# Substitutions in an antibody Fv modelled against ribonuclease P protein

The target was the ribonuclease P protein component from Eggerthellaceae.

Target sequence: MRNTIKSSTEISSIFTHGKRYNTSGMTLIVLDAQHGPSGRVAFIAGKKNGNAVWRNAAKRRMRALCADFGGSISGLDIVFLAKRRILQLPYQKLQNEGMKIMRSLRKEEAQRNEQEA

Starting Fv, numbered sequentially along each chain: VH: DVQLQESGPSLVKPSQTLSLTCSVTGDSISSQSWSWIRKFPGNRLEYMGYVSSEGTTYYNPSLKSRISITRDTSKNQYYLDLNSVTTEDTATYYCANGLLRYWGQGTLVTVSA VL: DIVLTQSPATLSVTPGNSVSLSCRASQSVNDFLHWYQQKSHESPRLLIKYASTRASGIPSRFRGRGRGTRFRLSINSVETEDFGMYFCQQSNSNPYTFGGGTKLEIK

Here is the predicted structure of the unmutated complex.
């Protein structure tokens, strides 16, 4: 199941104020959850990087990667932002780089929750 | 565990430039956005602006031509410059991250002849 | 600019009793309304984000509700450490704006 960020105001806030984690094929931009306790995700491929065919393929790849990472993280809003090269890189490279970031984020959120309990 | 601390002069003369530094520890300033806020006598808070992780800025229109927010990623610091100050700029100045989760202690700046 | 109007300006309460603070916006801020506590000689501390979500480490006696233009912060069984100033802040539109504050003081 995928919790999706729908508001343009919330997306804009993530781009402006979110913490950026770069990989070779995408950037993960992370903010505290803006709406409710559940984590949410969005997948964004800019028109400057490619046409509609490229954008749909890039988003599809990021959705697959997000599923491999275990989906959203409770307490966080995460934007997956495609870089132009995302379709030119091996899937496993994208998977390894992204998993490292997602595991670190889950660990930090787990520690924060323990301190609150 | 992000910590912010303001530094700079506590007294500035009218027409001069108020210059403040925010020192950030516990995170890289290049990874997110950073804000300045001030609190006037009488408990009125005003959002002044931010600098983003990409270096772009937003300034409150009330301060538009007088304010500048810059950063130095090698020192992990960001800065406020407020030009042409008057006594009405007397306030406690706070630095904070972009969504105001982490705040500095604040520094009182008095503008007086 | 979006004007946030807080009421009452001062609220006197005996510890152990419950209180409710009001914030009204001049136009809809959806749920992009946040609550801060500021004690004397301290910086503001985030209590509630996005109208109803408690910030990390905030006790459950603090509860926020509202959407659009009308918001409330409730404090059940006020403790002596809760006295101080309370501000609402909106992040729906730039510039972000703050309410004028409510002073919570001992009765």
């Amino acid at each position: 199941m995928r919790n999706t960020i729908k508001s343009s105001t919330e997306i804009s806030s993530i781009f402006t104020h979110g913490k950026r984690y770069n990989t070779s094929g995408m950037t993960l931009i992370v903010l505290d959850a803006q709406h409710g306790p559940s984590g949410r995700v969005a997948f964004i491929a800019g028109k400057k990087n490619g046409n509609a065919v490229w954008r749909n393929a890039a988003k599809r790849r990021m959705r697959a990667l997000c599923a491999d990472f275990g989906g959203s993280i409770s307490g966080l809003d995460i934007v997956f932002l495609a870089k132009r090269r995302i379709l030119q890189l091996p899937y496993q490279k994208l998977q390894n780089e992204g998993m490292k970031i997602m595991r670190s984020l889950r660990k930090e959120e787990a520690q924060r929750n323990e301190q609150e309990a | 565990d992000v910590q912010l601390q303001e530094s700079g002069p506590s007294l500035v003369k009218p027409s001069q430039t108020l210059s403040l530094t925010c020192s950030v520890t516990g995170d890289s300033i290049s990874s997110q956005s950073w804000s300045w806020i001030r609190k006037f006598p009488g408990n009125r808070l005003e959002y002044m602006g931010y600098v983003s992780s990409e270096g772009t800025t937003y300034y409150n229109p009330s301060l538009k031509s007088r304010i500048s927010i810059t950063r130095d990623t090698s020192k992990n610091q960001y800065y406020l410059d407020l030009n042409s100050v008057t006594t009405e700029d007397t306030a406690t100045y706070y630095c904070a991250n972009g969504l105001l989760r982490y705040w500095g202690q604040g520094t009182l700046v008095t503008v007086s002849a | 600019d979006i004007v946030l109007t807080q009421s009452p300006a001062t609220l006197s309460v005996t510890p152990g009793n419950s209180v409710s603070l009001s914030c009204r916006a001049s136009q809809s801020v959806n749920d992009f309304l946040h609550w801060y506590q500021q004690k004397s000689h301290e910086s503001p501390r985030l209590l509630i984000k996005y109208a109803s979500t408690r910030a990390s480490g905030i006790p459950s006696r603090f509860r926020g509700r509202g959407r659009g233009t009308r918001f409330r912060l409730s404090i059940n069984s006020v403790e002596t450490e809760d006295f101080g100033m309370y501000f609402c802040q909106q992040s729906n539109s730039n510039p972000y704006t703050f309410g004028g504050g409510t002073k919570l003081e001992i009765k």

All structures and outcomes here were computed, not measured, and real binding may differ.

1. The first mutant carried VL S56N, in CDR-L2, where the serine lay against target Arg112 and Glu116. The predicted consequence was preserved binding. Asparagine kept the contact with Arg112 but not with Glu116, which suggested that the latter added little. The serine stayed.

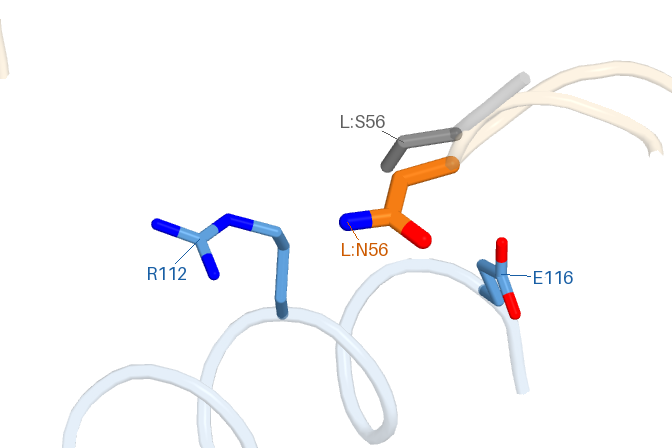
VL S56N beside target Arg112 and Glu116, with the old side chain in gray, the new one in orange and target residues in blue. Dashes in these pictures mark polar contacts in a single prediction; the text follows the consensus of the predictions, so the two can differ.

2. VH S31Y put an aromatic ring in CDR-H1, where the serine made a backbone-to-backbone hydrogen bond with target Arg20. Modelled against the target, this mutant showed no real change in affinity. The hydrogen bond survived, as one between main chains often can, and tyrosine rested against target Lys19. That extra contact apparently counted for little, and the substitution was set aside.

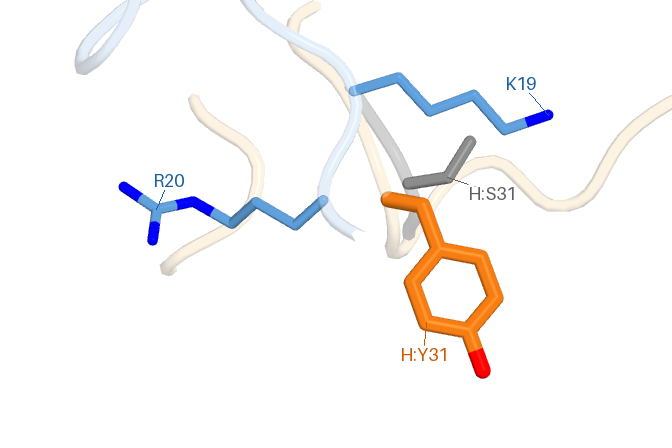
VH S31Y with target Lys19 and Arg20.

3. VH S52I replaced a CDR-H2 serine that only grazed target Thr16. This mutant was predicted to bind more tightly than the starting design. Isoleucine packed against Thr16, and VL Tyr96 gained packing against neighbouring target His17. The larger, nonpolar side chain probably filled space beside the threonine that serine had left open. This became the best design so far.

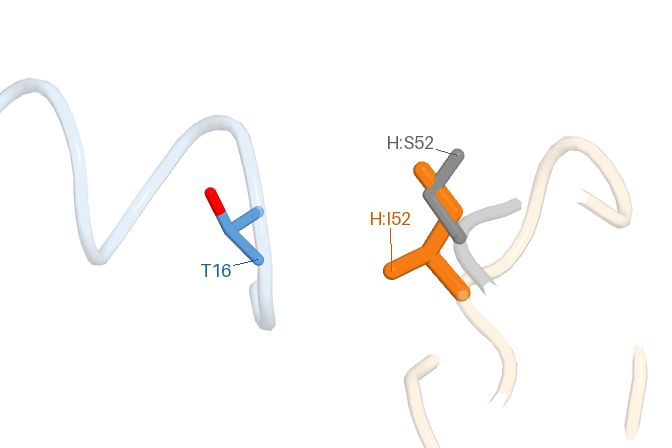
VH S52I next to target Thr16.

4. VL Y50F removed the hydroxyl from a CDR-L2 tyrosine that leaned on target Gln34. In the model, the binder bearing it performed like the best design so far. Phenylalanine made the same contact, so the ring seemed sufficient here. With nothing gained, tyrosine was retained.

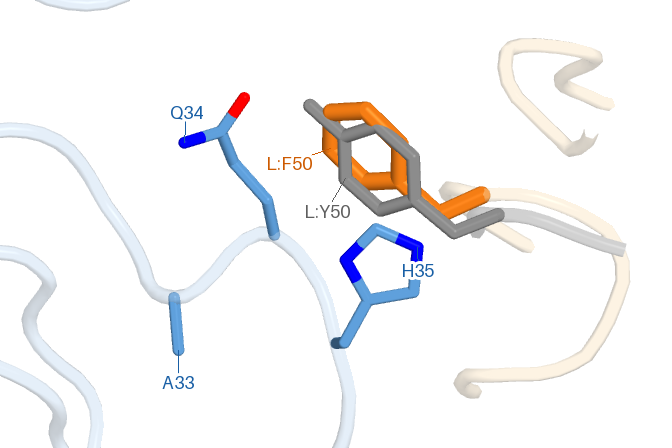
VL Y50F with target Ala33, Gln34 and His35.

5. VL Y96F made the same chemical change in CDR-L3, where the tyrosine both packed against target His17 and hydrogen-bonded to it. The computed result was weakened binding. Phenylalanine still met the histidine, but the hydrogen bond was gone. Unlike the hydroxyl of VL Tyr50, this one had a partner on the target, which likely explained the cost of removing it. Tyr96 was kept.

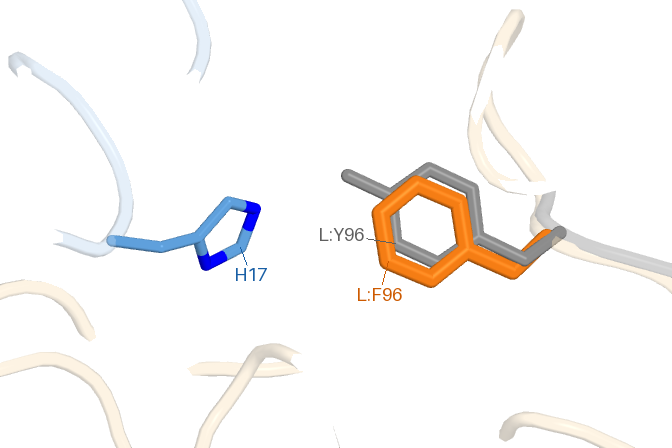
VL Y96F beside target His17.

6. VL Y96G removed that tyrosine's whole side chain, both the ring and the hydroxyl that had engaged target His17. The prediction was a large loss in affinity. The model could not place this mutant on the target with confidence, so no new contacts could be read. Set beside the milder loss with phenylalanine, this suggested that the ring mattered as well as the hydrogen bond. The mutant was discarded.

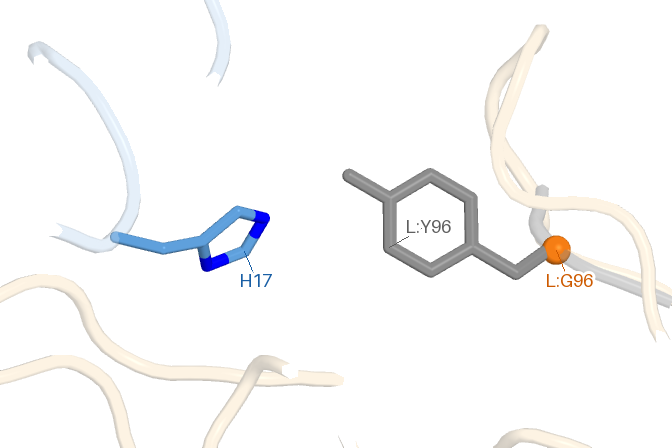
VL Y96G and target His17, with the mutant overlaid on the earlier design's pose.

7. VH Y50V put a short, branched side chain in place of a CDR-H2 tyrosine that lay across target Thr16 and His17. This mutant was expected to bind far less tightly than the best design so far. Again, no reliable binding arrangement emerged. Valine is hydrophobic, but it probably lacked the reach and flat face needed to cover both residues. The tyrosine remained.

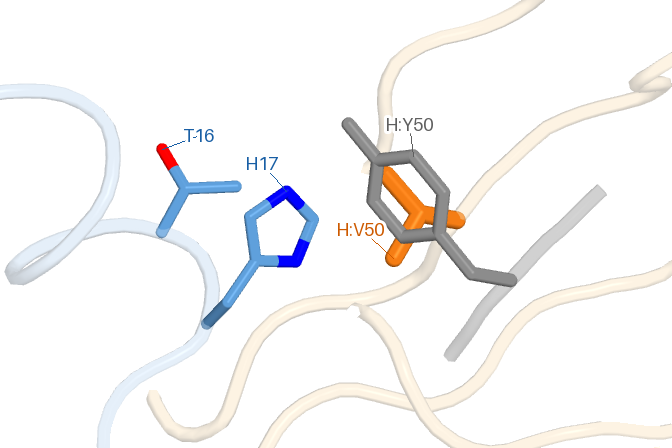
VH Y50V with target Thr16 and His17.

8. VH L99I exchanged a CDR-H3 leucine, in contact with target His17 and Leu31, for its isomer. The resulting binder was predicted to match the best design so far. Isoleucine touched the same two residues, so the position appeared indifferent to where the side chain branched. Leucine was left in place.

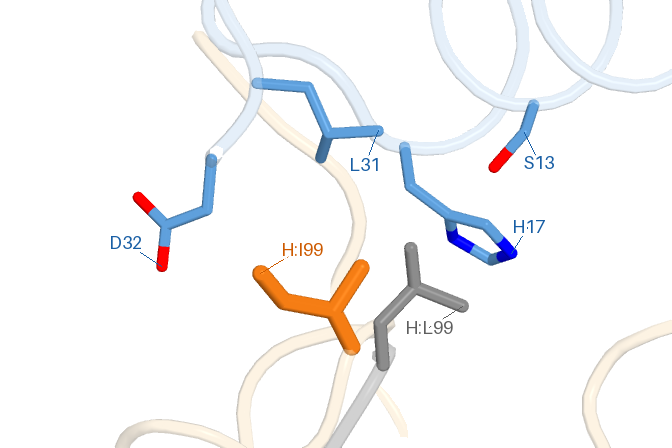
VH L99I among target Ser13, His17, Leu31 and Asp32.

9. VH R101L took a positive charge out of CDR-H3. The arginine had formed a salt bridge with target Asp32 in the starting model, but only brushed it in the best design so far. Binding was preserved in the prediction. Leucine was just as marginal a neighbour of Asp32, and the charge had probably been contributing little by this stage. The substitution was not carried forward.

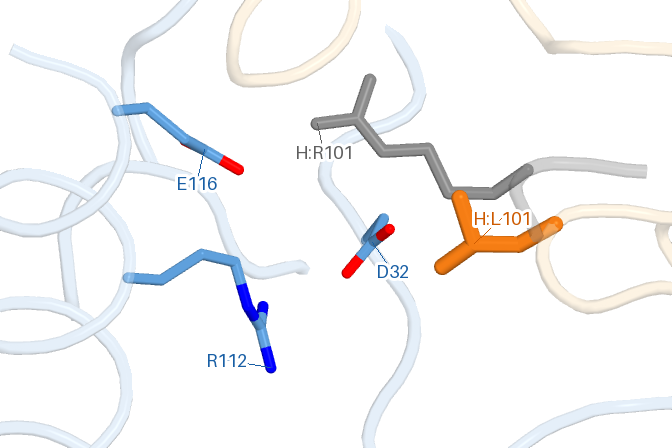
VH R101L with target Asp32, Arg112 and Glu116.

10. VH L99E introduced an acid where leucine sat against target His17 and Leu31. The model found essentially no change in affinity. Glutamate kept the Leu31 contact, lost the one with His17 and brought its charge near the similarly negative target Asp32. VL Asp31 also stopped packing against target His35. These contacts did not explain the tolerance, although glutamate's methylene groups may have stood in for part of the leucine. Leu99 stayed.

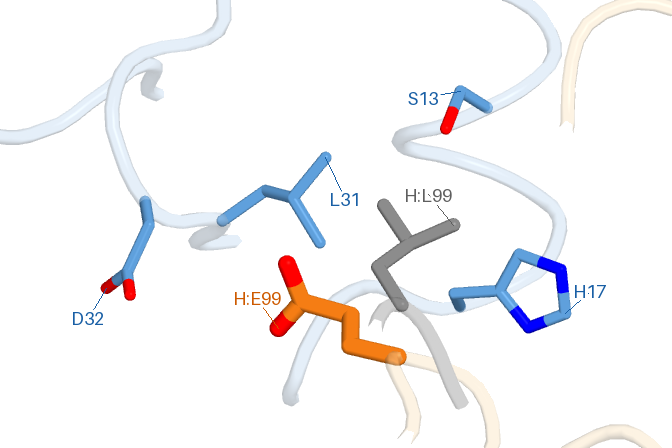
VH L99E among target Ser13, His17, Leu31 and Asp32.

11. VH S31Q changed the CDR-H1 serine that now rested on target Lys19 as well as pairing with the backbone of target Arg20. This mutant was predicted to bind more tightly than the best design so far. Glutamine kept both interactions and added another hydrogen bond to the Arg20 backbone. Tyrosine had earlier offered bulk here without benefit, so the likely advantage was a flexible amide able to reach the target's exposed main chain. The new best design so far carried VH S52I and VH S31Q.

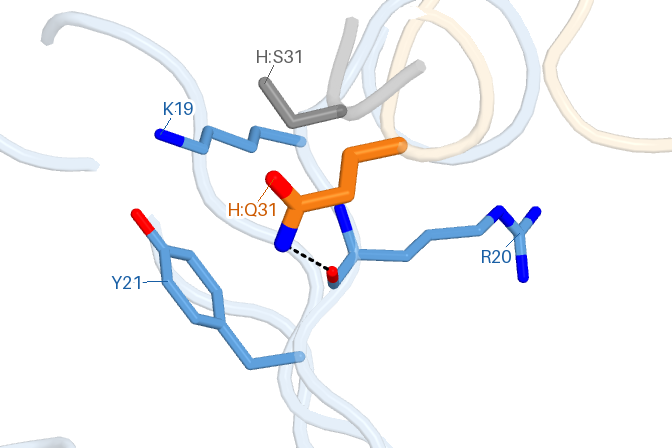
VH S31Q alongside target Lys19, Arg20 and Tyr21.

12. VH G98R placed a long, charged side chain in CDR-H3, where glycine had made only glancing contact with target His17. The binder bearing it underperformed the best design so far in the model. It docked differently, with the arginine packed and salt-bridged against target Asp68 and hydrogen-bonded to target Gln95. There may have been no room for arginine in the original arrangement, and a new salt bridge elsewhere did not make a better complex. Glycine was retained.

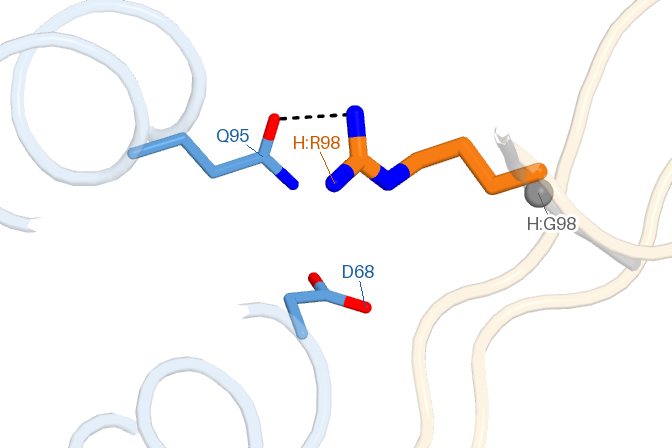
VH G98R with target Asp68 and Gln95, the earlier binder overlaid on the mutant's pose.

13. VH Y50K swapped the tyrosine covering target Thr16 and His17 for a flexible, positively charged residue. The predicted consequence was weakened binding. This mutant also adopted a different pose, in which lysine hydrogen-bonded to target Gln95. Since neither valine nor lysine had maintained the original arrangement, the broad aromatic side chain was probably helping to seat the Fv. The substitution was dropped.

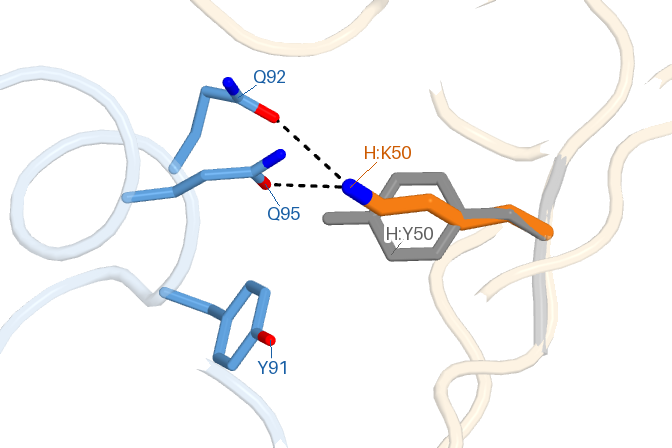
VH Y50K with target Tyr91, Gln92 and Gln95, the earlier binder overlaid on the mutant's pose.

14. VL D31H altered a CDR-L1 aspartate that hydrogen-bonded to target His35 and packed against it. Modelled against the target, the mutant showed a gain in affinity. Histidine traded His35 for hydrogen bonds to target Glu10 and the backbone of target Gln34. Elsewhere, VH Asp27 lost its packing on target Lys19, and VL Ser56 its packing on target Arg112. Replacing an acid with a hydrogen-bond donor near Glu10 plausibly outweighed those losses. This became the best design so far.

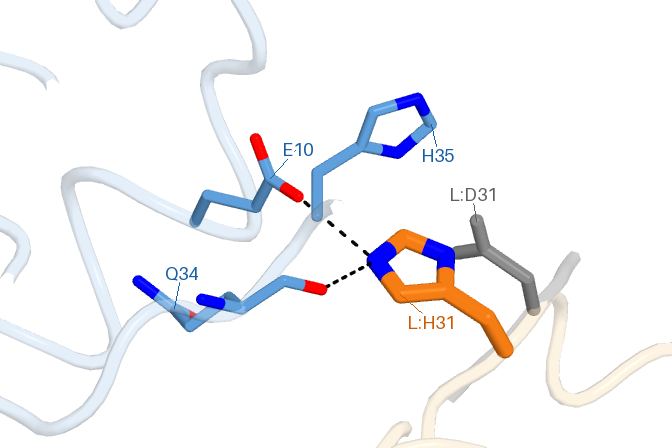
VL D31H with target Glu10, Gln34 and His35.

15. VH L99G deleted the leucine side chain that touched target His17 and Leu31. This mutant was expected to bind less tightly than the best design so far. Glycine made no consistent contact with the target. Leucine, isoleucine and glutamate had all reached Leu31, so filling that space seemed to matter more than the exact chemistry, though glycine may also have loosened the loop. Leucine was kept.

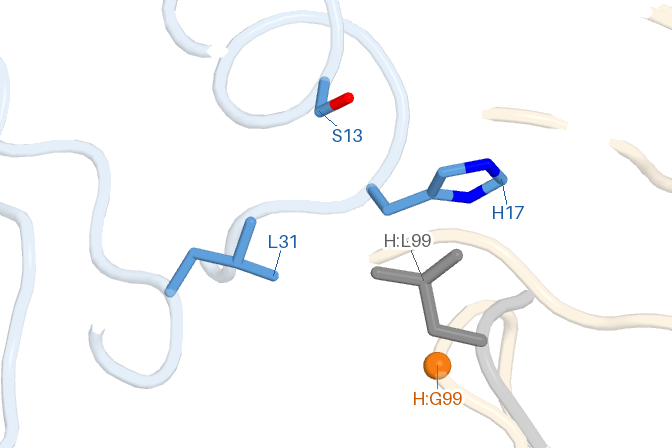
VH L99G among target Ser13, His17 and Leu31.

The best design overall came from mutant 14. It combined VH S31Q, VH S52I and VL D31H, was predicted to bind far better than the starting Fv, and had a confidently modelled interface.

Final sequence: VH: DVQLQESGPSLVKPSQTLSLTCSVTGDSISQQSWSWIRKFPGNRLEYMGYVISEGTTYYNPSLKSRISITRDTSKNQYYLDLNSVTTEDTATYYCANGLLRYWGQGTLVTVSA VL: DIVLTQSPATLSVTPGNSVSLSCRASQSVNHFLHWYQQKSHESPRLLIKYASTRASGIPSRFRGRGRGTRFRLSINSVETEDFGMYFCQQSNSNPYTFGGGTKLEIK

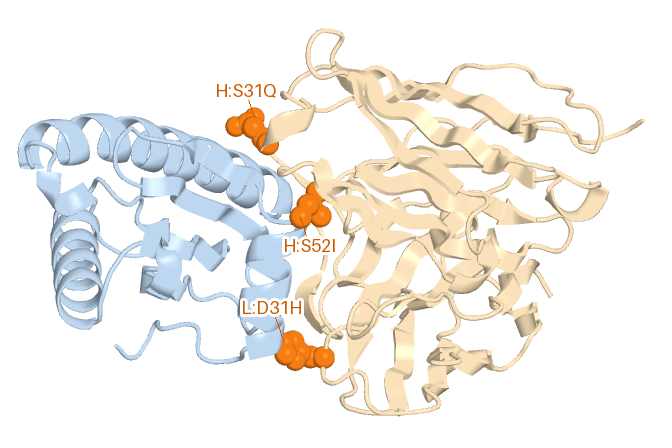
The final complex, with the target in pale blue, the binder in pale orange and side chains that differ from the start as orange spheres.

The predictions favored, above all, a close fit around target Thr16 and His17. That meant an aromatic ring at VH 50, a ring with its hydroxyl at VL 96 and a nonpolar side chain such as isoleucine at VH 52. They also favored a side chain at VH 99 long enough to reach target Leu31.

Around that core, the model rewarded well-placed hydrogen bonds, from glutamine at VH 31 to the target's Arg20 backbone and from histidine at VL 31 to target Glu10 and Gln34. Salt bridges joined VH Asp27, VH Glu54 and VL Lys49 to target Lys19, Arg20 and Asp32, respectively, but those binder positions were never varied. VL 50, VL 56 and VH 101 each tolerated the one substitution tried. The changes to avoid, on these predictions, were trimming or replacing either core tyrosine, reducing VH 99 to glycine and putting a bulky, charged residue such as arginine at VH 98.